# Designing a minibinder against a Poribacteria TIR domain

A helical tyrosine, surrounded by several side chains of the starting binder, is the landmark of this site on a TIR domain-containing protein from a Poribacteria bacterium. The binder has 91 residues in three helices. All structures and outcomes here come from prediction, not from experiment.

Target: MSDVFISYSRRDIDFVRQIFDQLTTHDYAPWVDWQDIPPTADWLAEIYRGIETANVFLFVISPDSVASEICTLEVEHALKHNKRLIPIVWKEVEEEQIHSSIISYNWIFLRQEDDFNVNFQLLIEALGTDLTYLREHTRLLTRAVEWDENGRSIN

Starting binder: SESKEEIIKDMEEYNERAEKEYEKFAEKRQKVLEKKLEKLAKEKKKTKSKKEKKEITKKEKKTRKEYSNKPNSLGDLYDETQETIDKLKAA

A model of the two together, with the target as the first chain:
């Protein structure tokens, strides 16, 4: 079962391998498409299913990822399905190049000049908090919907 | 059967916990910002060049912007929960 989907440009693969290894050490099972060729229609469907199954969507920001049509499709699919996004900055980009919905999130900075250990701990805390509170929020909303559907069941 | 008052109570308690967790995370981000600004301030104090001091001031401004608190999954969840509370109370 995948808790986390990682969207990235294949040009950033070495950084993503580092993040993947660290998340795995912390008992997460990230879903990552490691292929370096454009996806077939069947594989794109598997990518979309991976996004839909994950609770959190990590987007690795770099000049290559913001320019990528596939990454843009993945971000838009995650937003369509109300996935929680955690943007991770690997390399600087101009704000105008970034999908506007991503700007509204607190970003985690893991550039070469950043303190990786300190900021990776911020990522772990964000993941743990988001997963816990997202699950509880969903349960509460389900209870409210069921109350309304049951004819406001006091009677 | 579950009453709407029980659901509202649990949602209000959730929002109190979510608000506290958001504040804790924001405090941790603030501490990271403060350490980065302290390092930049020491660098600025050691630098004699006007040009380099201007560049460090730009980095300070950029760093403050990067670590400004923005909506997070907790903030969005708080707002959605509050909307649902309001709808339940009106029903």
């Amino acid at each position: 079962m995948s808790d986390v989907f990682i969207s990235y440009s294949r040009r950033d693969i070495d950084f993503v391998r580092q993040i993947f290894d660290q998340l795995t050490t912390h008992d997460y099972a990230p879903w990552v498409d490691w292929q370096d060729i454009p996806p077939t229609a069947d594989w794109l469907a598997e990518i979309y299913r991976g996004i839909e199954t994950a609770n959190v969507f990590l987007f690795v920001i770099s000049p290559d990822s913001v320019a990528s049509e596939i990454c843009t499709l993945e971000v838009e699919h995650a937003l369509k399905h109300n996935k929680r996004l955690i943007p991770i900055v690997w390399k600087e980009v101009e704000e105008e190049q970034i999908h506007s919905s991503i700007i509204s999130y607190n970003w985690i900075f893991l550039r070469q000049e950043d303190d990786f250990n300190v900021n990776f701990q911020l990522l772990i805390e964000a993941l743990g908090t988001d997963l816990t509170y997202l699950r509880e929020h969903t349960r509460l909303l389900t209870r409210a919907v069921e109350w309304d559907e049951n004819g406001r069941s006091i009677n | 059967s579950e009453s709407k008052e029980e659901i509202i109570k649990d949602m209000e308690e959730y929002n109190e916990r979510a608000e506290k967790e958001y504040e804790k995370f924001a405090e941790k981000r603030q501490k990271v910002l403060e350490k980065k600004l302290e390092k930049l301030a020491k660098e600025k104090k050691k630098t004699k060049s006007k040009k380099e001091k201007k560049e460090i001031t730009k980095k300070e401004k950029k760093t403050r912007k990067e670590y400004s608190n923005k909506p997070n999954s907790l903030g969005d969840l708080y707002d959605e929960t509050q909307e649902t509370i309001d709808k339940l109370k009106a029903a």

Substitutions always refer to the binder, and each round is compared with the running best, initially the starting design.

Round 1. With p.Met11Leu, p.Pro71Leu and p.Leu77Ser, predicted affinity is far lower. The model cannot place this variant reliably, so its contacts are unknown. Serine probably cannot replace helix 3's Leu77 against target Arg84, Tyr133, Leu134 and His137, but the helix 1 and loop changes may also contribute.

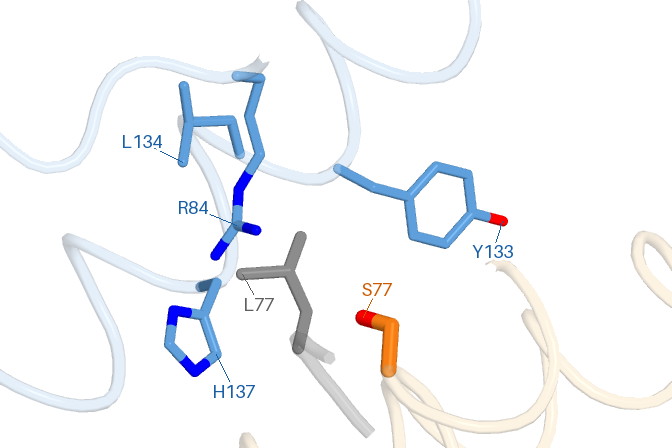
The variant is overlaid on the earlier pose, showing p.Leu77Ser (old side chain gray, new orange) with target Arg84, Tyr133, Leu134 and His137 (blue). The close-ups each come from a single predicted structure, whose polar contacts are dashed; a bond that most other predictions lack is treated as absent in the text.

Round 2. Combining p.Lys4Arg, p.Glu66Asp and p.Pro71Lys comes out far ahead in the prediction and becomes the running best. Arg4 still rests on target Trp147, and Asp66 keeps the salt bridge to target Arg111. In the loop, Lys71 forms backbone hydrogen bonds with target Ser104 and Asn106, which proline only grazed. Binder Asp76 also gains a hydrogen bond to target Tyr105. Restoring the backbone NH that proline lacks may help, though no substitution is isolated.

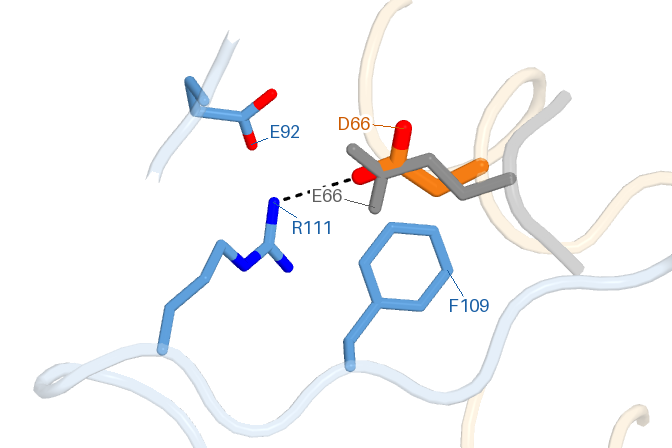
Substitution p.Glu66Asp is shown with target Glu92, Phe109 and Arg111.

Round 3. On its own, p.Leu77Glu gives much lower predicted affinity. Glutamate makes a salt bridge with target Arg84 but loses the packing on Tyr133, and several loop contacts from binder Lys70 disappear. The ion pair apparently cannot pay for putting a charge against a partly nonpolar surface.

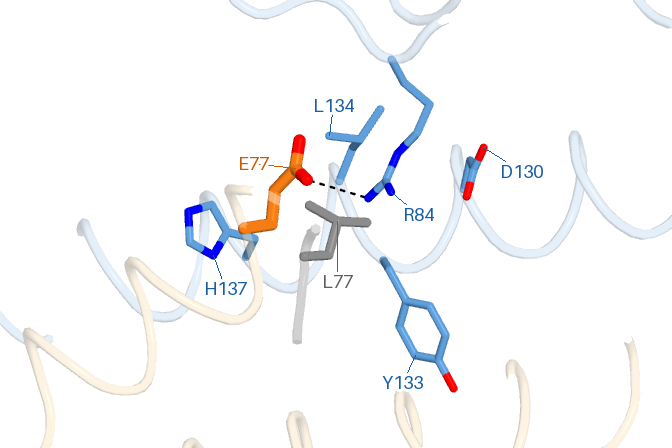
Substitution p.Leu77Glu is shown with target Arg84, Tyr133, Leu134 and His137.

Round 4. After p.Asn72Thr, predicted affinity is higher, and the variant becomes the running best. The loop asparagine only brushed target Tyr105, whereas threonine packs against Asn106. Binder Val32 now meets target Val118, and binder Tyr67 regains a hydrogen bond to target Asn119. The branched side chain may settle the loop and its surroundings.

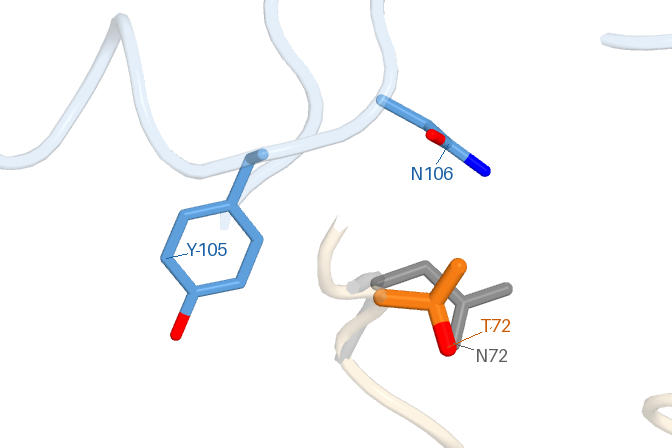
Substitution p.Asn72Thr is shown with target Tyr105 and Asn106.

Round 5. Together, p.Met11Phe, p.Asp66Glu and p.Lys71Thr come out behind in the prediction. Phe11 adds contact with target Leu141, and Glu66 keeps aspartate's partners. Thr71 retains the backbone hydrogen bonds but no longer packs on target Ser104. That loss may matter, although the three effects cannot be separated.

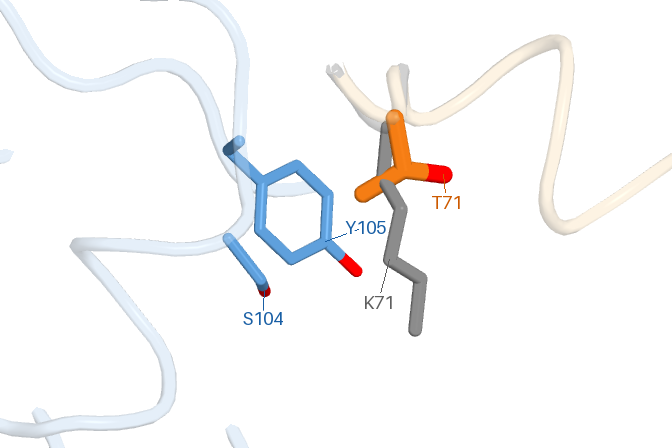
Substitution p.Lys71Thr is shown with target Ser104 and Tyr105.

Round 6. The substitution p.Glu2Asp leaves predicted affinity about the same and is not kept. Either acid at the binder's N-terminus pairs with target Arg143, so side-chain length seems unimportant here.

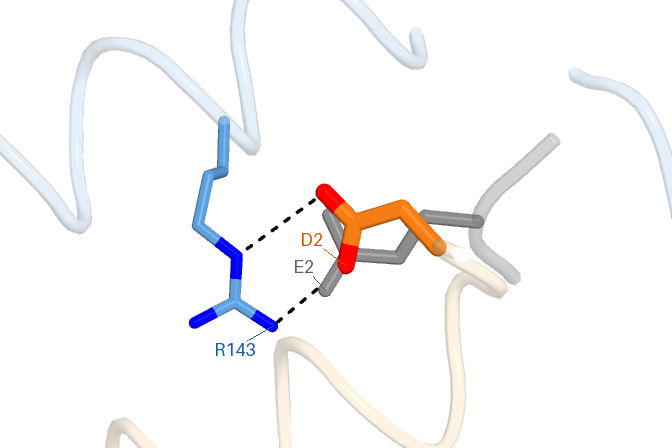
Substitution p.Glu2Asp is shown with target Arg143.

Round 7. For p.Tyr14Phe, p.Phe25Asp and p.Lys71Asn, predicted affinity is lower. In helix 1, Phe14 keeps tyrosine's packing but lacks the hydroxyl that bonded to the backbone of target Tyr133. Asp25 gives up the nonpolar contact with target Leu122 and Ala126. Asn71, like threonine, loses the packing on target Ser104. Any of these could be responsible.

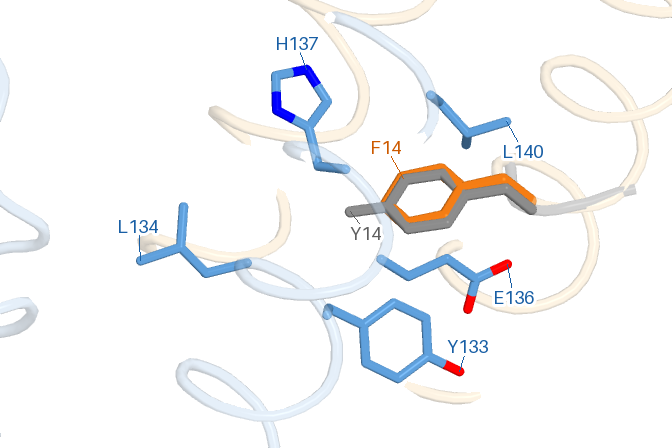
Substitution p.Tyr14Phe is shown with target Tyr133, Glu136, His137 and Leu140.

Round 8. With p.Asn69Pro, the prediction hardly moves, and the running best stands. Both residues merely skim target Asn106, which probably explains why this loop position tolerates proline.

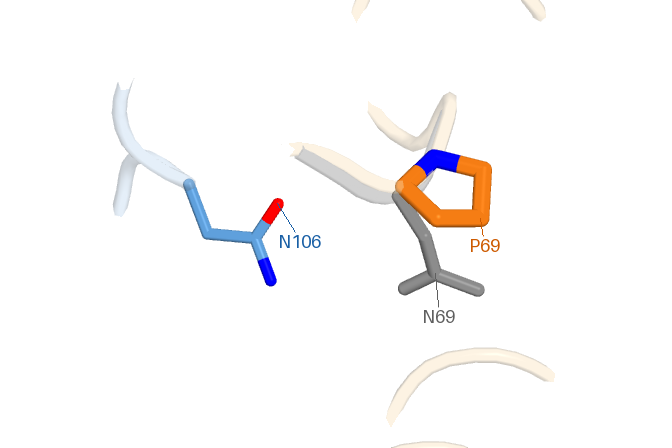
Substitution p.Asn69Pro is shown with target Asn106.

Round 9. The set p.Lys36Ile, p.Glu80Leu and p.Leu88Asp falls far behind in the prediction. Ile36 forfeits a salt bridge to target Asp114. Leu80 trades one with target Arg84 for packing on Leu141. At the end of helix 3, Asp88 abandons target Ala144 and Trp147, a nonpolar patch ill suited to a carboxylate. How the cost divides is unknown.

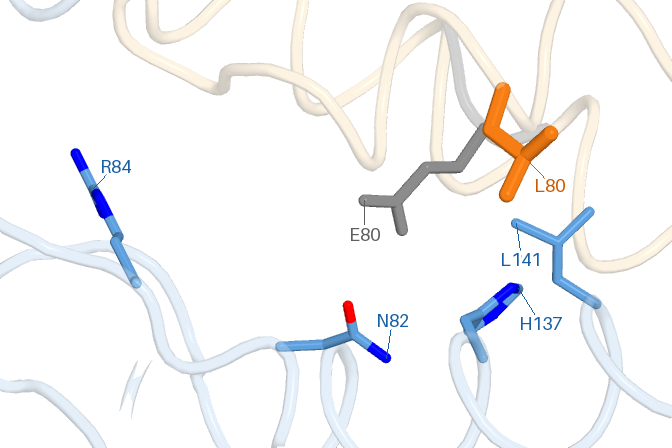
Substitution p.Glu80Leu is shown with target Arg84, His137 and Leu141.

Round 10. Introducing p.Arg17Ile makes predicted affinity far lower. Arginine reaches from helix 1 to lie against target Tyr133, while the shorter isoleucine makes no lasting contact. A long side chain suited to an aromatic ring seems important, though this loss alone hardly explains so large a drop.

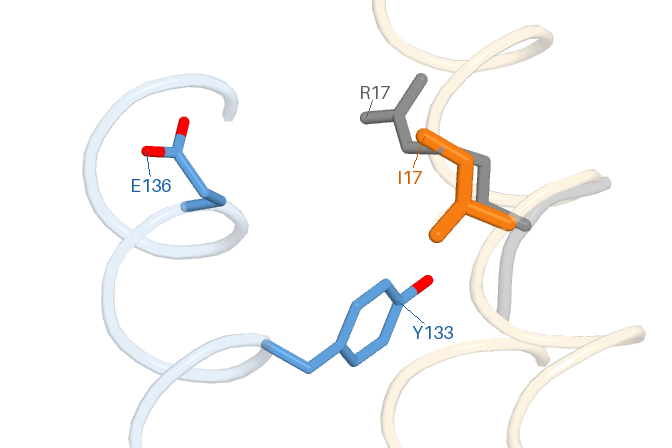
Substitution p.Arg17Ile is shown with target Tyr133 and Glu136.

Round 11. Next door, p.Ala18Leu leaves predicted affinity essentially unchanged and is set aside. Both residues touch target Tyr133, and the extra bulk finds no new partner.

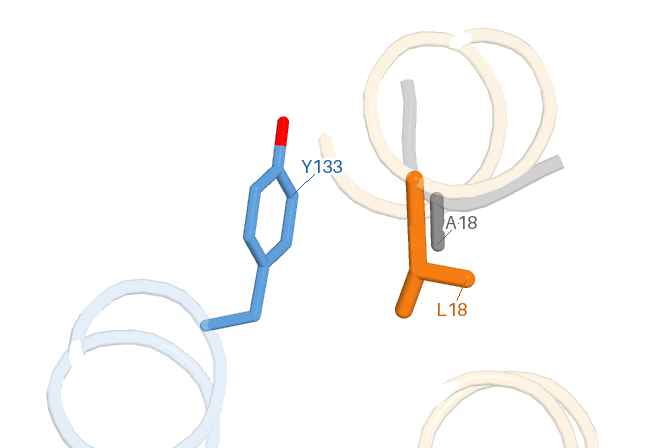
Substitution p.Ala18Leu is shown with target Tyr133.

Round 12. The variant p.Ser3Met comes out level in the prediction and is not carried forward. Near the N-terminus, methionine packs on target Trp147, which serine scarcely reached. Binder Glu2 and Asp10 each lose a contact with target Arg143, perhaps cancelling the gain.

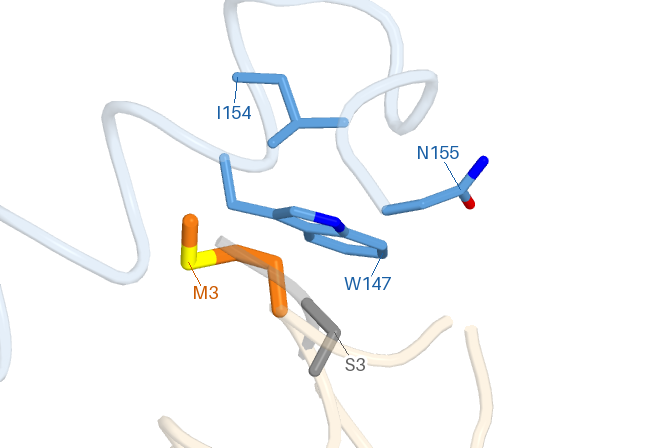
Substitution p.Ser3Met is shown with target Trp147, Ile154 and Asn155.

Round 13. With p.Ser73Gln, predicted affinity is lower. At the start of helix 3, glutamine keeps serine's contact with target Arg84 and its hydrogen bond to the Leu85 backbone, and adds packing on Leu85, Tyr105 and Asp130. These gains do not explain the decline. Crowding is possible, since binder Val32 also leaves target Val118.

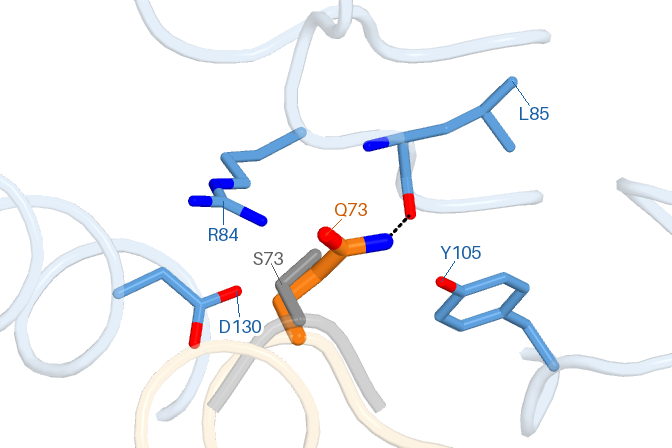
Substitution p.Ser73Gln is shown with target Arg84, Leu85, Tyr105 and Asp130.

Round 14. Applying p.Glu2Asp, p.Asp10Glu and p.Tyr14Asp puts the design far behind in the prediction. Asp2 was neutral alone, and Glu10 adds a salt bridge to target Arg139. Asp14 loses the hydrogen bond to target Tyr133 and the packing on Glu136 and His137. Replacing a ring with an acid near Glu136 is the likeliest cause, though it is not tested alone.

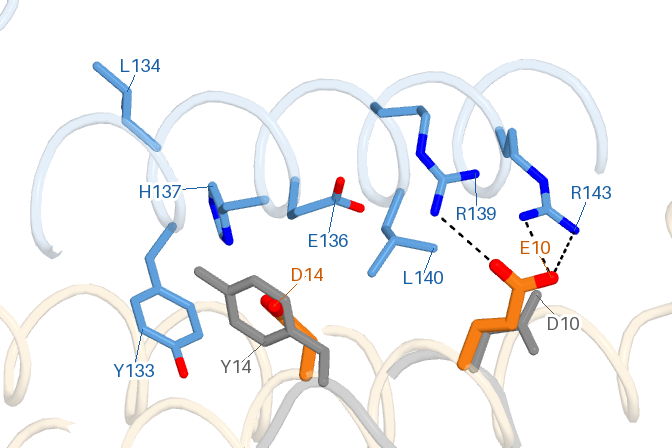
Substitutions p.Tyr14Asp and p.Asp10Glu are shown with target Tyr133, Glu136, His137, Arg139, Leu140 and Arg143.

Round 15. With p.Arg4Val, p.Lys36Tyr and p.Leu77Asp, predicted affinity is lower. Val4 still touches target Trp147, and Tyr36 exchanges a salt bridge for hydrogen bonds to target Asp114, Asp115 and Asn119. Asp77 pairs with target Arg84 but leaves Tyr133 and Leu134. The drop is smaller than with glutamate at 77, so the other substitutions may partly compensate.

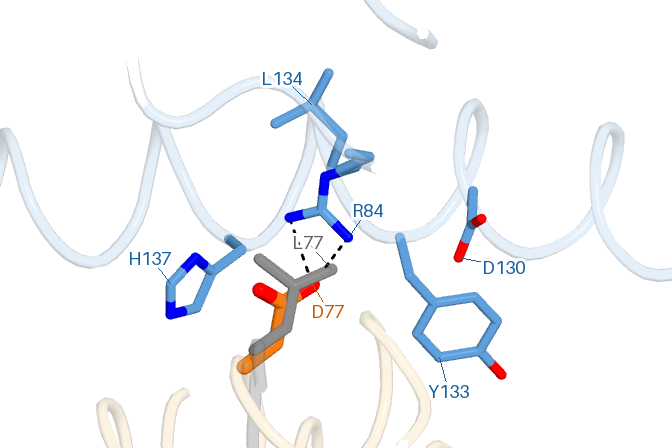
Substitution p.Leu77Asp is shown with target Arg84, Tyr133, Leu134 and His137.

The best design overall comes from round 4 and carries p.Lys4Arg, p.Glu66Asp, p.Pro71Lys and p.Asn72Thr. Its predicted affinity is far higher than the starting design's, and its interface is modelled with confidence.

Final binder: SESREEIIKDMEEYNERAEKEYEKFAEKRQKVLEKKLEKLAKEKKKTKSKKEKKEITKKEKKTRKDYSNKKTSLGDLYDETQETIDKLKAA

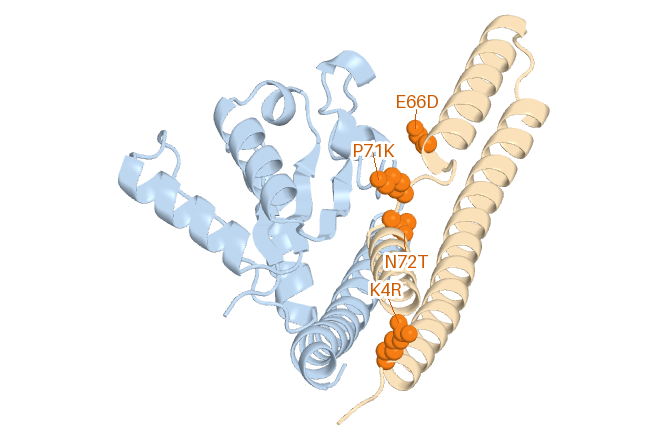
The final complex shows the target in pale blue, the binder in pale orange and the side chains that differ from the start as orange spheres.

The predictions favor a binder that surrounds target Tyr133, with a long arginine at 17, a nonpolar leucine at 77 and, less certainly, tyrosine at 14. They also favor a loop fitted to target Ser104 through Asn106, with threonine at 72 and probably lysine at 71.

Combined substitutions give weaker support for nonpolar Phe25 and Leu88 against the target's hydrophobic patches, and for Lys36, Asp66 and Glu80 opposite complementary charges. Binder positions 2, 3, 18 and 69 tolerate the changes tried. The predictions argue against acidic or small polar residues at 77, isoleucine at 17, glutamine at 73 and, more tentatively, acids at 14, 25 and 88.